# Side-chain replacements in a minibinder against ribosomal protein S27

The target is ribosomal protein S27 from an unclassified Methylobacterium.

Target sequence: MGALGGAVLLLAGAAAAAQESARPIIACETLVGLRQLMGDGATDHMTALTRLPRHPACRLVPRDRVGAAEQRAMIGGAPFECLTVRHEGRCGWVMP

Starting binder sequence: MIRRVLREVERELRRLGGNSEAHRLANEIVDSAMEVVRLLGRRSSPAFRRYKRRALRAIRAALRAVRADRRAARLLRRLYRLIRAAA

Predicted starting complex, target first:
């Protein structure tokens, strides 16, 4: 009579979820810089990441350093927000 | 050259904390001047002339709003000259 041992499955899903919630925000120091990044075909986060080396006014900011909108602007009919960034004297302009 | 100076102008106008007029003018200057740059290949178009007039008007208003700030005024005059010459 053989005894069956239970298999313990190690789930990697929790690590993936934590990584997704910690995804950094792309922020630019000026609206001009942000619009230049977006005009370089960066209409989504992954594409914007590939373009960042060409756009020194834009950078990655850890999500936990990003706060509320400090300024808002309508540019070219689209809404834009400048979010507060901890330990910085200026907000960062983010993709809508 | 226009885009680089425009970036510096935006930065200076937003630096003026508590000055909602300077921030509003920064938005208008960015909106209009980016369209001037986009339309440089179509300088005879009515849209180009319209955005050029808007940009120059907004820059003059910004010069009045920041006249005590020499760095902002210098950058605004530089941008004004560049946009005027874009014809």
């Amino acid at each position: 009579m053989g005894a069956l041992g239970g298999a313990v499955l190690l789930l990697a899903g929790a690590a993936a979820a934590a990584q997704e919630s910690a995804r950094p925000i792309i922020a630019c120091e000026t609206l001009v810089g942000l619009r230049q990044l977006m005009g370089d075909g960066a209409t989504d986060h992954m594409t914007a990441l590939t373009r960042l080396p060409r756009h020194p006014a834009c950078r990655l900011v850890p999500r936990d350093r990003v706060g509320a909108a400090e300024q808002r602007a309508m540019i070219g009919g689209a809404p834009f927000e400048c979010l507060t960034v901890r330990h910085e004297g200026r907000c960062g302009w983010v993709m809508p | 050259m226009i885009r680089r100076v425009l970036r510096e102008v935006e930065r200076e106008l937003r630096r003026l904390g508590g000055n909602s007029e300077a921030h509003r003018l920064a938005n208008e200057i960015v909106d209009s001047a980016m369209e001037v740059v986009r339309l440089l290949g179509r300088r005879s178009s009515p849209a180009f002339r319209r955005y050029k007039r808007r940009a120059l008007r907004a820059i003059r208003a910004a010069l009045r709003a920041v006249r005590a700030d020499r760095r902002a005024a210098r950058l605004l005059r530089r941008l004004y000259r560049l946009i005027r010459a874009a014809a």

All structures and binding outcomes here are computational estimates, and none has been measured.

## Trial 1

E10F/R11Q/D31I, when placed in the starting design, shifts predicted binding unfavorably. Beforehand, binder Glu10 hydrogen-bonds to the backbone of target Leu31 and Val32, binder Arg11 forms a salt bridge with target Glu29, and binder Asp31 hydrogen-bonds to the backbone of target Gly76. Phenylalanine and isoleucine side chains cannot make such bonds, and glutamine has no charge. The variant cannot be placed reliably, so blaming these losses is an inference. The starting design remains the incumbent.

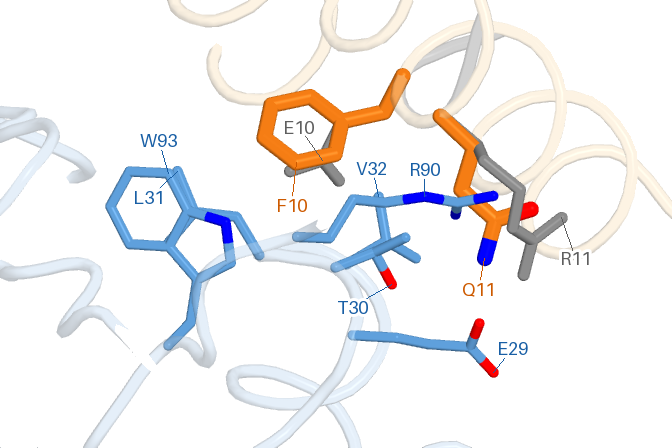
E10F/R11Q overlaid on the earlier pose near target Glu29, Leu31, Val32 and Arg90, with old side chains gray, new ones orange and target residues blue. Here and below, any dashes link polar atoms that lie close in one sampled model; some don't hold up in repeat predictions, and the text doesn't count them.

## Trial 2

Binding after E10M/R14F is predicted to deteriorate. In the incumbent, binder Arg14 hydrogen-bonds to target Gln71 and rests against target Trp93. The variant's position is uncertain, but both new side chains are nonpolar and presumably give up the hydrogen bonds of binder Glu10 and Arg14.

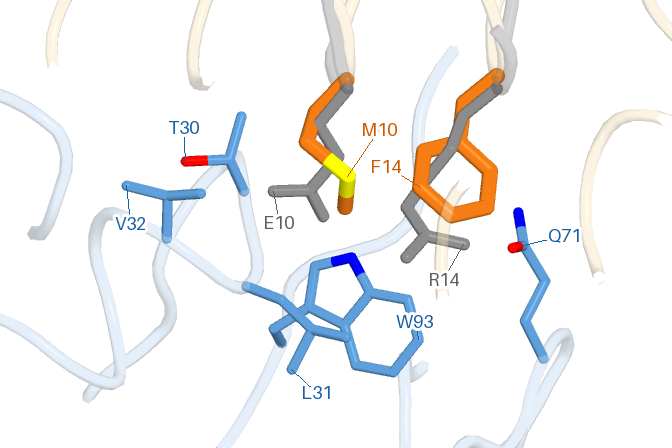
E10M/R14F overlaid on the earlier pose, with target Leu31, Val32, Gln71 and Trp93.

## Trial 3

If R3E/H23L goes ahead, the incumbent is expected to be outperformed. On the first helix, binder Arg3 only leans on target Gln36, whereas Glu3 hydrogen-bonds to it. On the second, binder Leu23 grazes target Gln71 just as histidine does. The new bond is a plausible source of the gain, though neither replacement is tested alone. Binder Asp31 meanwhile loses its bond to target Gly76. Both replacements are carried forward.

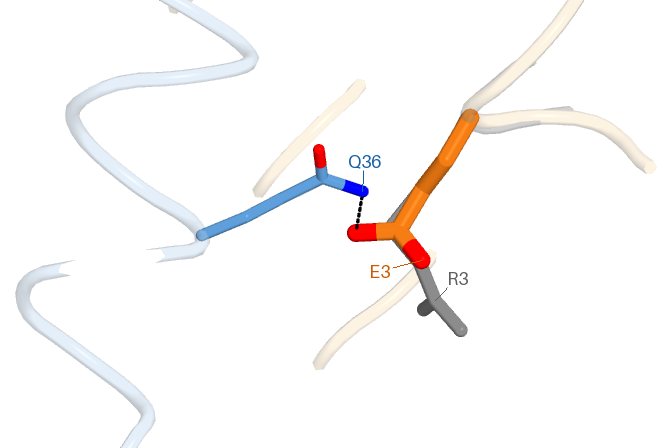
R3E beside target Gln36.

## Trial 4

N27W/D31W is a large predicted loss for binding. On the binder's second helix, Asn27 lies against target Ala73 and Asp31 against target Ile75. Two bulky indole rings may not fit where these short polar side chains sit, although there is no dependable model of the complex to confirm crowding.

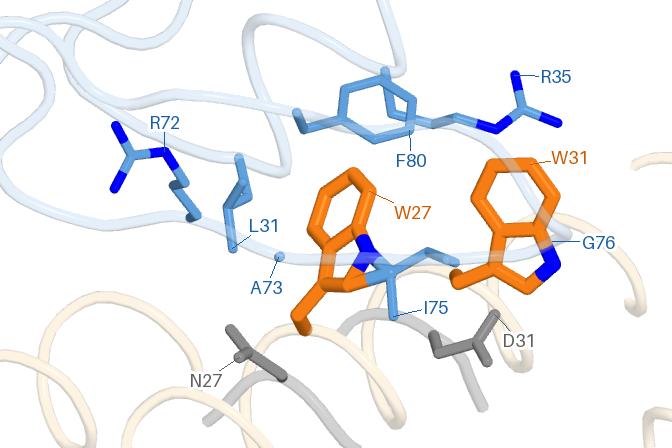
N27W/D31W among target Arg35, Arg72, Ala73, Ile75 and Gly76.

## Trial 5

L6M/R7N/R14F, when placed in the incumbent, shifts computed binding very unfavorably. Binder Leu6 and Arg7 both contact target Val32 beforehand, and binder Arg14 spans target Gln71 and Trp93. Phenylalanine cannot keep the bond to Gln71, which may contribute, but the variant has no trustworthy placement and the three effects cannot be separated.

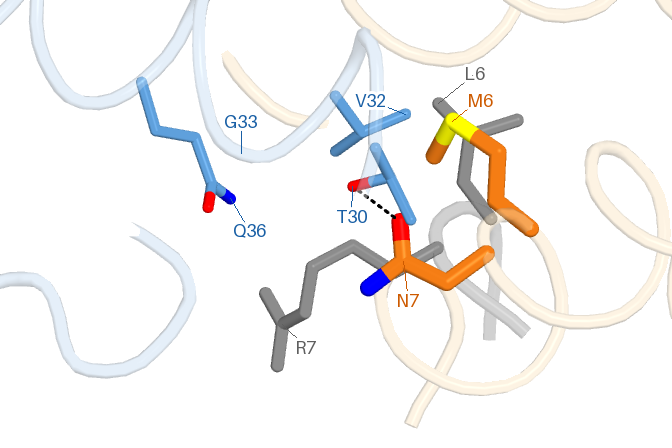
L6M/R7N near target Thr30, Val32, Gly33 and Gln36.

## Trial 6

Modelled binding after R7K/E10Y/L23Y deteriorates sharply, and the binder's placement becomes unclear. Lysine keeps the charge of binder Arg7, and binder Leu23 has little contact to lose. The likeliest cause is therefore binder Tyr10, which puts a large ring where a carboxylate meets the backbone of target Leu31 and Val32.

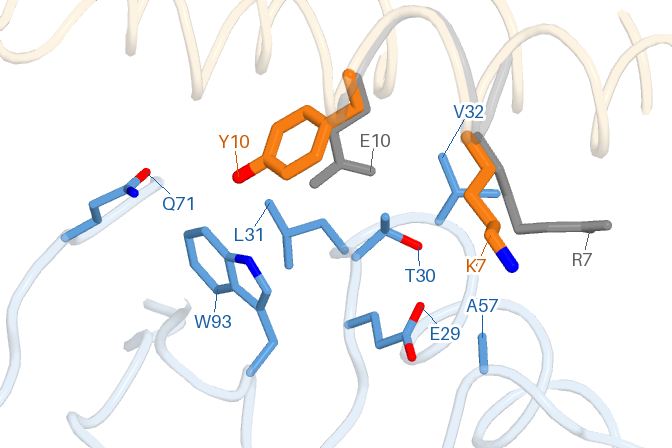
R7K/E10Y superimposed on the earlier pose, with target Thr30, Leu31, Val32 and Trp93.

## Trial 7

If L23T/V30R goes ahead, the incumbent is predicted to be the better binder by far. Binder Val30 makes a nonpolar contact with target Val32, while binder Leu23 only brushes target Gln71. A long, charged arginine may be hard to bury in valine's place, but the prediction leaves the new contacts unresolved.

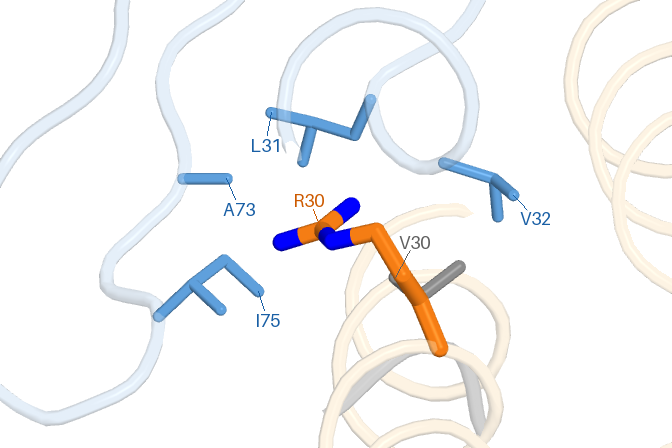
V30R superimposed on the earlier pose, with target Leu31, Val32, Ala73 and Ile75.

## Trial 8

R11F/R14M is a heavy loss for computed binding. Binder Arg11 pairs with target Glu29, though it also sits near the like charge of target Arg90. Phenylalanine would remove attraction and repulsion together, and methionine cannot reproduce the bond from binder Arg14 to target Gln71. No reliable complex emerges, so this patch's need for polar partners is only inferred.

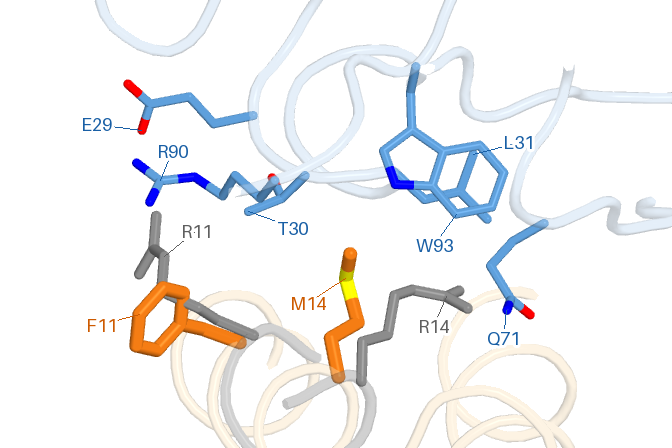
R11F/R14M with target Glu29, Gln71, Arg90 and Trp93.

## Trial 9

L6N/D31V, introduced into the incumbent, shifts predicted binding strongly for the worse. Binder Leu6 covers target Val32, and the smaller, polar asparagine is probably a poor substitute there. Valine, replacing binder Asp31 beside target Ile75, branches close to the backbone and is not ideal in a helix. With the bound arrangement uncertain, either could be responsible.

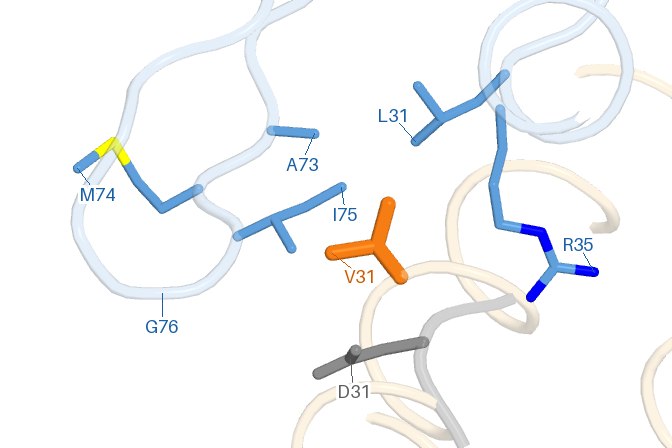
D31V near target Arg35, Ala73, Ile75 and Gly76.

## Trial 10

Binding after E3D/E10D/D31L is expected to deteriorate greatly. Aspartate keeps glutamate's charge but is one methylene shorter, so binder Asp3 may fall short of target Gln36, and binder Asp10 of the target backbone at Leu31 and Val32. Binder Leu31 also removes a charge beside target Ile75. The model is too uncertain to distinguish these effects.

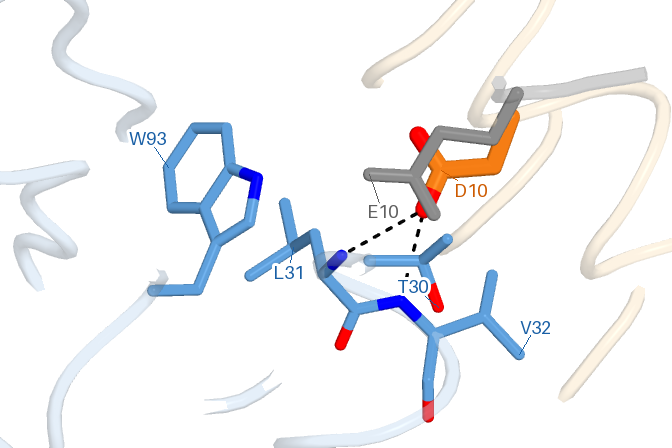
E10D with target Thr30, Leu31, Val32 and Trp93.

## Trial 11

If E3I/R7K goes ahead, the incumbent is predicted to be roughly matched. Binder Ile3 gives up the hydrogen bond to target Gln36 and only skims that residue and target Val32. Binder Lys7 keeps arginine's contact with Val32 and makes its own bond to Gln36, so one change may offset the other. Neither is carried forward.

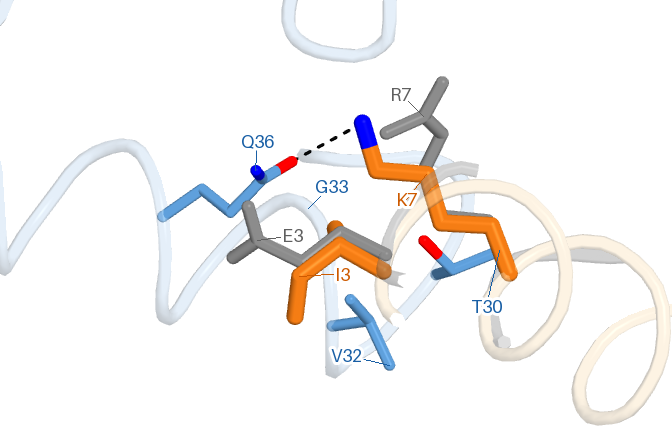
E3I/R7K near target Thr30, Val32, Gly33 and Gln36.

## Trial 12

E3Q/R7N/L23S is a predicted gain for binding. Binder Gln3 retains the bond to target Gln36. Binder Asn7 trades arginine's contact with target Val32 for a hydrogen bond and close contact with target Thr30, and binder Ser23 turns a glancing touch on target Gln71 into a hydrogen bond. Short polar side chains appear to suit these polar partners, though the credit is shared. Asn7 also features in trial 5, which suggests that its companions there drive that loss. All three replacements enter the incumbent.

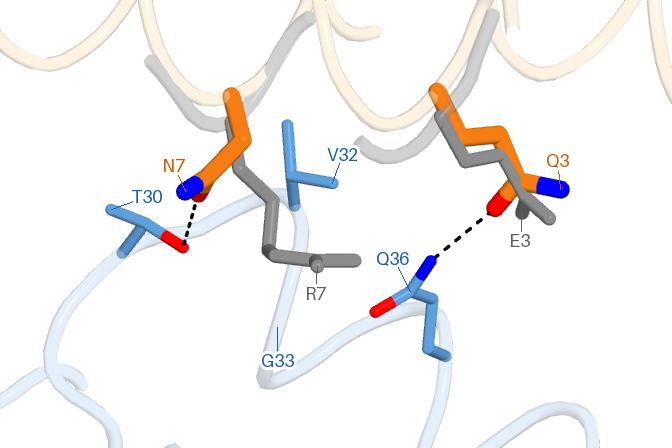
E3Q/R7N with target Thr30, Val32, Gly33 and Gln36.

## Trial 13

E10A/R14F/N27W, when placed in the new incumbent, shifts modelled binding very unfavorably. Each replaced binder residue makes hydrogen bonds: Glu10 to the backbone of target Leu31 and Val32, Arg14 to target Gln71, and Asn27, in this incumbent, to the backbone of target Arg72. Losing them together could explain why the variant finds no convincing position.

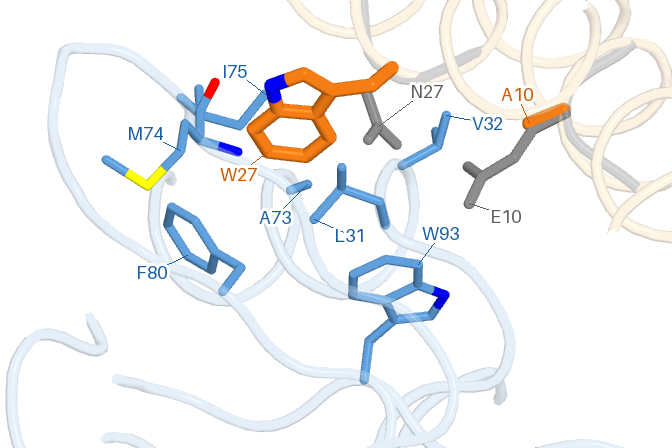
E10A/N27W laid over the earlier pose, with target Leu31, Val32, Ala73 and Ile75.

## Trial 14

Computed binding after Q3L/R14Y deteriorates. Binder Leu3 makes only faint contact with target Val32 and Gln36, without glutamine's hydrogen bond. Binder Tyr14 lies against target Gln71 and Trp93 but lacks arginine's bond to Gln71. Binder Met34 gains contact with target Val32, yet this extra packing apparently does not repay the lost polar interactions.

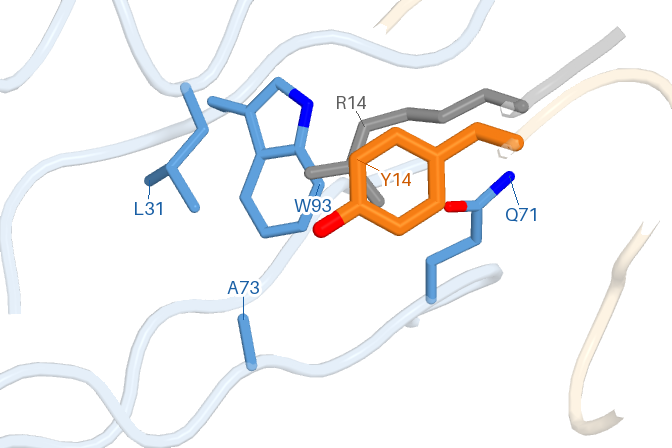
R14Y among target Leu31, Gln71, Ala73 and Trp93.

## Trial 15

If E10F/G18S/D31E goes ahead, the incumbent is expected to remain much the better binder. Binder Phe10 rests on target Leu31 and Trp93 but forfeits glutamate's backbone bonds. In a binder loop, Ser18 has no lasting contact where glycine grazes target Gln71. Binder Glu31 stays against target Ile75 and bonds to the backbone of target Gly76, but lacks the salt bridge that the incumbent's Asp31 makes with target Arg35.

Unchanged residues are affected too. Binder Arg11 loses target Glu29 and Thr30, and binder Arg14 switches its bond from target Gln71 to the backbone of target Arg72. New packing by binder Asn27 and Met34 seems insufficient to compensate.

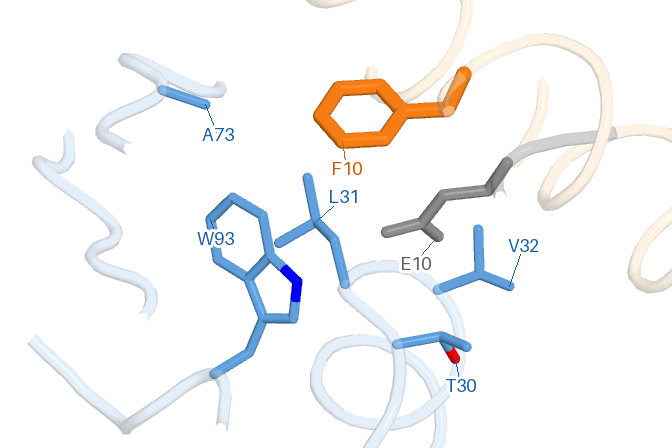
E10F with target Thr30, Leu31, Val32 and Trp93.

## Trial 16

R14K/V30N is a major predicted loss for binding. Lysine preserves the charge of binder Arg14 but not its flat guanidinium group, which may matter beside target Gln71 and Trp93. Asparagine brings a polar amide to where binder Val30 meets the nonpolar target Leu31 and Val32. Both explanations are tentative, since the variant's placement is unreliable.

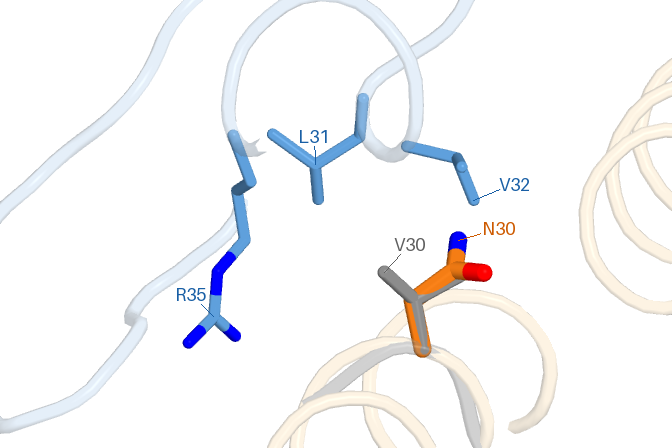
V30N laid over the earlier pose, with target Leu31, Val32 and Arg35.

## Trial 17

E10D/V30T, introduced into the incumbent, shifts computed binding steeply downward. Both replacements look conservative, but both face target Leu31 and Val32. Binder Asp10 may be too short to reach their backbone, and binder Thr30 swaps a methyl for a hydroxyl at a nonpolar contact. No well-defined complex results, which suggests that this patch demands a close fit.

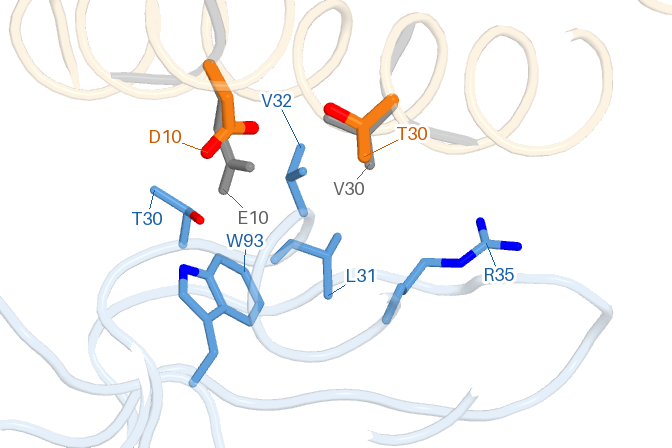
E10D/V30T overlaid on the earlier pose, with target Thr30, Leu31, Val32 and Arg35.

## Trial 18

Binding after Q3E/R11E is predicted to improve. Binder Glu3 keeps the hydrogen bond to target Gln36 and adds packing against it. The charge reversal at binder position 11 exchanges partners: Arg11 pairs with target Glu29 and lies near the like-charged target Arg90, whereas Glu11 pairs with Arg90 and lies near Glu29. Both touch target Thr30. Arg90 may be the better partner, but the contacts alone do not show why, and the reversal is not tested separately. Both replacements are carried forward.

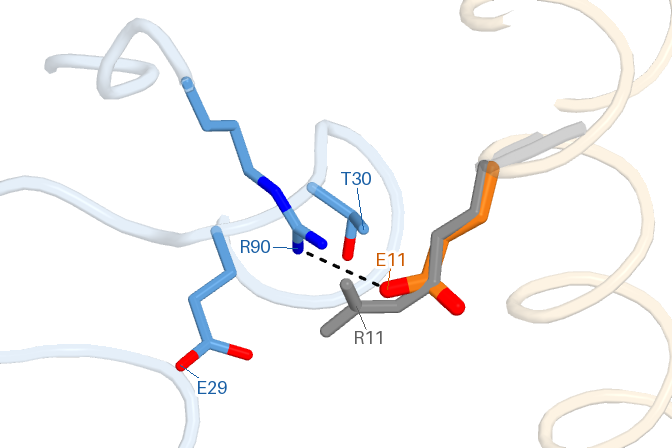
R11E with target Glu29, Thr30 and Arg90.

## Trial 19

N27W/A73V is a large loss for modelled binding. Binder Trp27 spreads across target Leu31, Ala73 and Trp93 but drops asparagine's bond to the backbone of target Arg72. Binder Arg14 loses its bond to target Gln71 and its contact with Trp93, bonding instead to the backbone of target Glu29, near the positive target Arg90. The indole seems to displace it. The binder's own position 73, on the fourth helix, has no consistent target contact before or after, so tryptophan is the likelier cause. The incumbent stays.

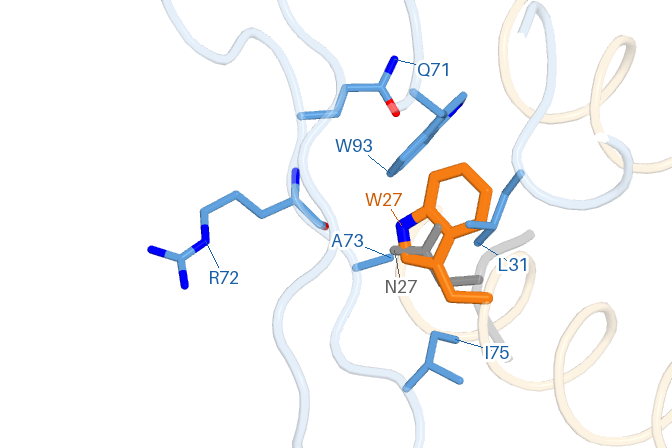
N27W among target Leu31, Gln71, Arg72, Ala73 and Trp93.

## The best-ranked design

The trial 18 variant ranks highest, with predicted binding far better than the start and a confidently modelled interface. Its net replacements are R3E/R7N/R11E/H23S.

Final binder sequence: MIERVLNEVEEELRRLGGNSEASRLANEIVDSAMEVVRLLGRRSSPAFRRYKRRALRAIRAALRAVRADRRAARLLRRLYRLIRAAA

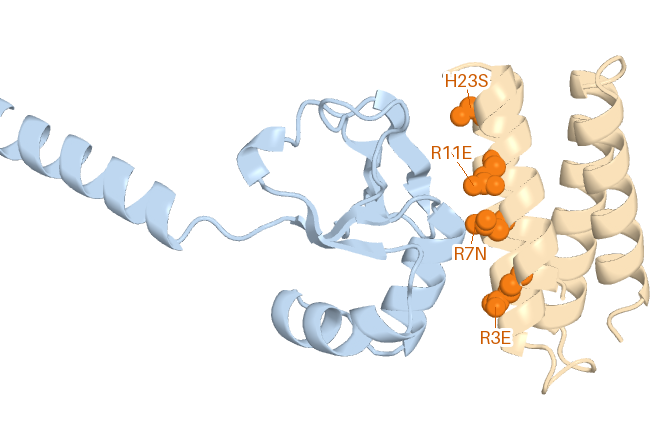
The whole final complex, with the target pale blue, the binder pale orange and the side chains that differ from the start as orange spheres.

## What this target wants from a binder

On the binder's first helix, the predictions favor Glu10, a carboxylate long enough to reach the backbone of target Leu31 and Val32, and Arg14, which bonds to target Gln71 while lying against target Trp93. Binder Leu6 and Val30 supply nonpolar cover for target Val32. On the second helix, the predictions favor compact polar side chains: binder Asn27 for the backbone of target Arg72, and binder Asp31 for target Arg35, which binder Met34 and Glu35 also engage.

The computed gains come with polar partners around this core: binder Glu3 for target Gln36, Asn7 for target Thr30, Glu11 for target Arg90 and Ser23 for target Gln71. Binder positions 3, 7 and 23 appear the most tolerant.

The predictions disfavor trading the core's hydrogen bonds for hydrophobic bulk, shortening binder Glu10, putting tryptophan at position 27, or making positions 6 and 30 polar. Every trial combines replacements, so each preference at a single position remains an inference.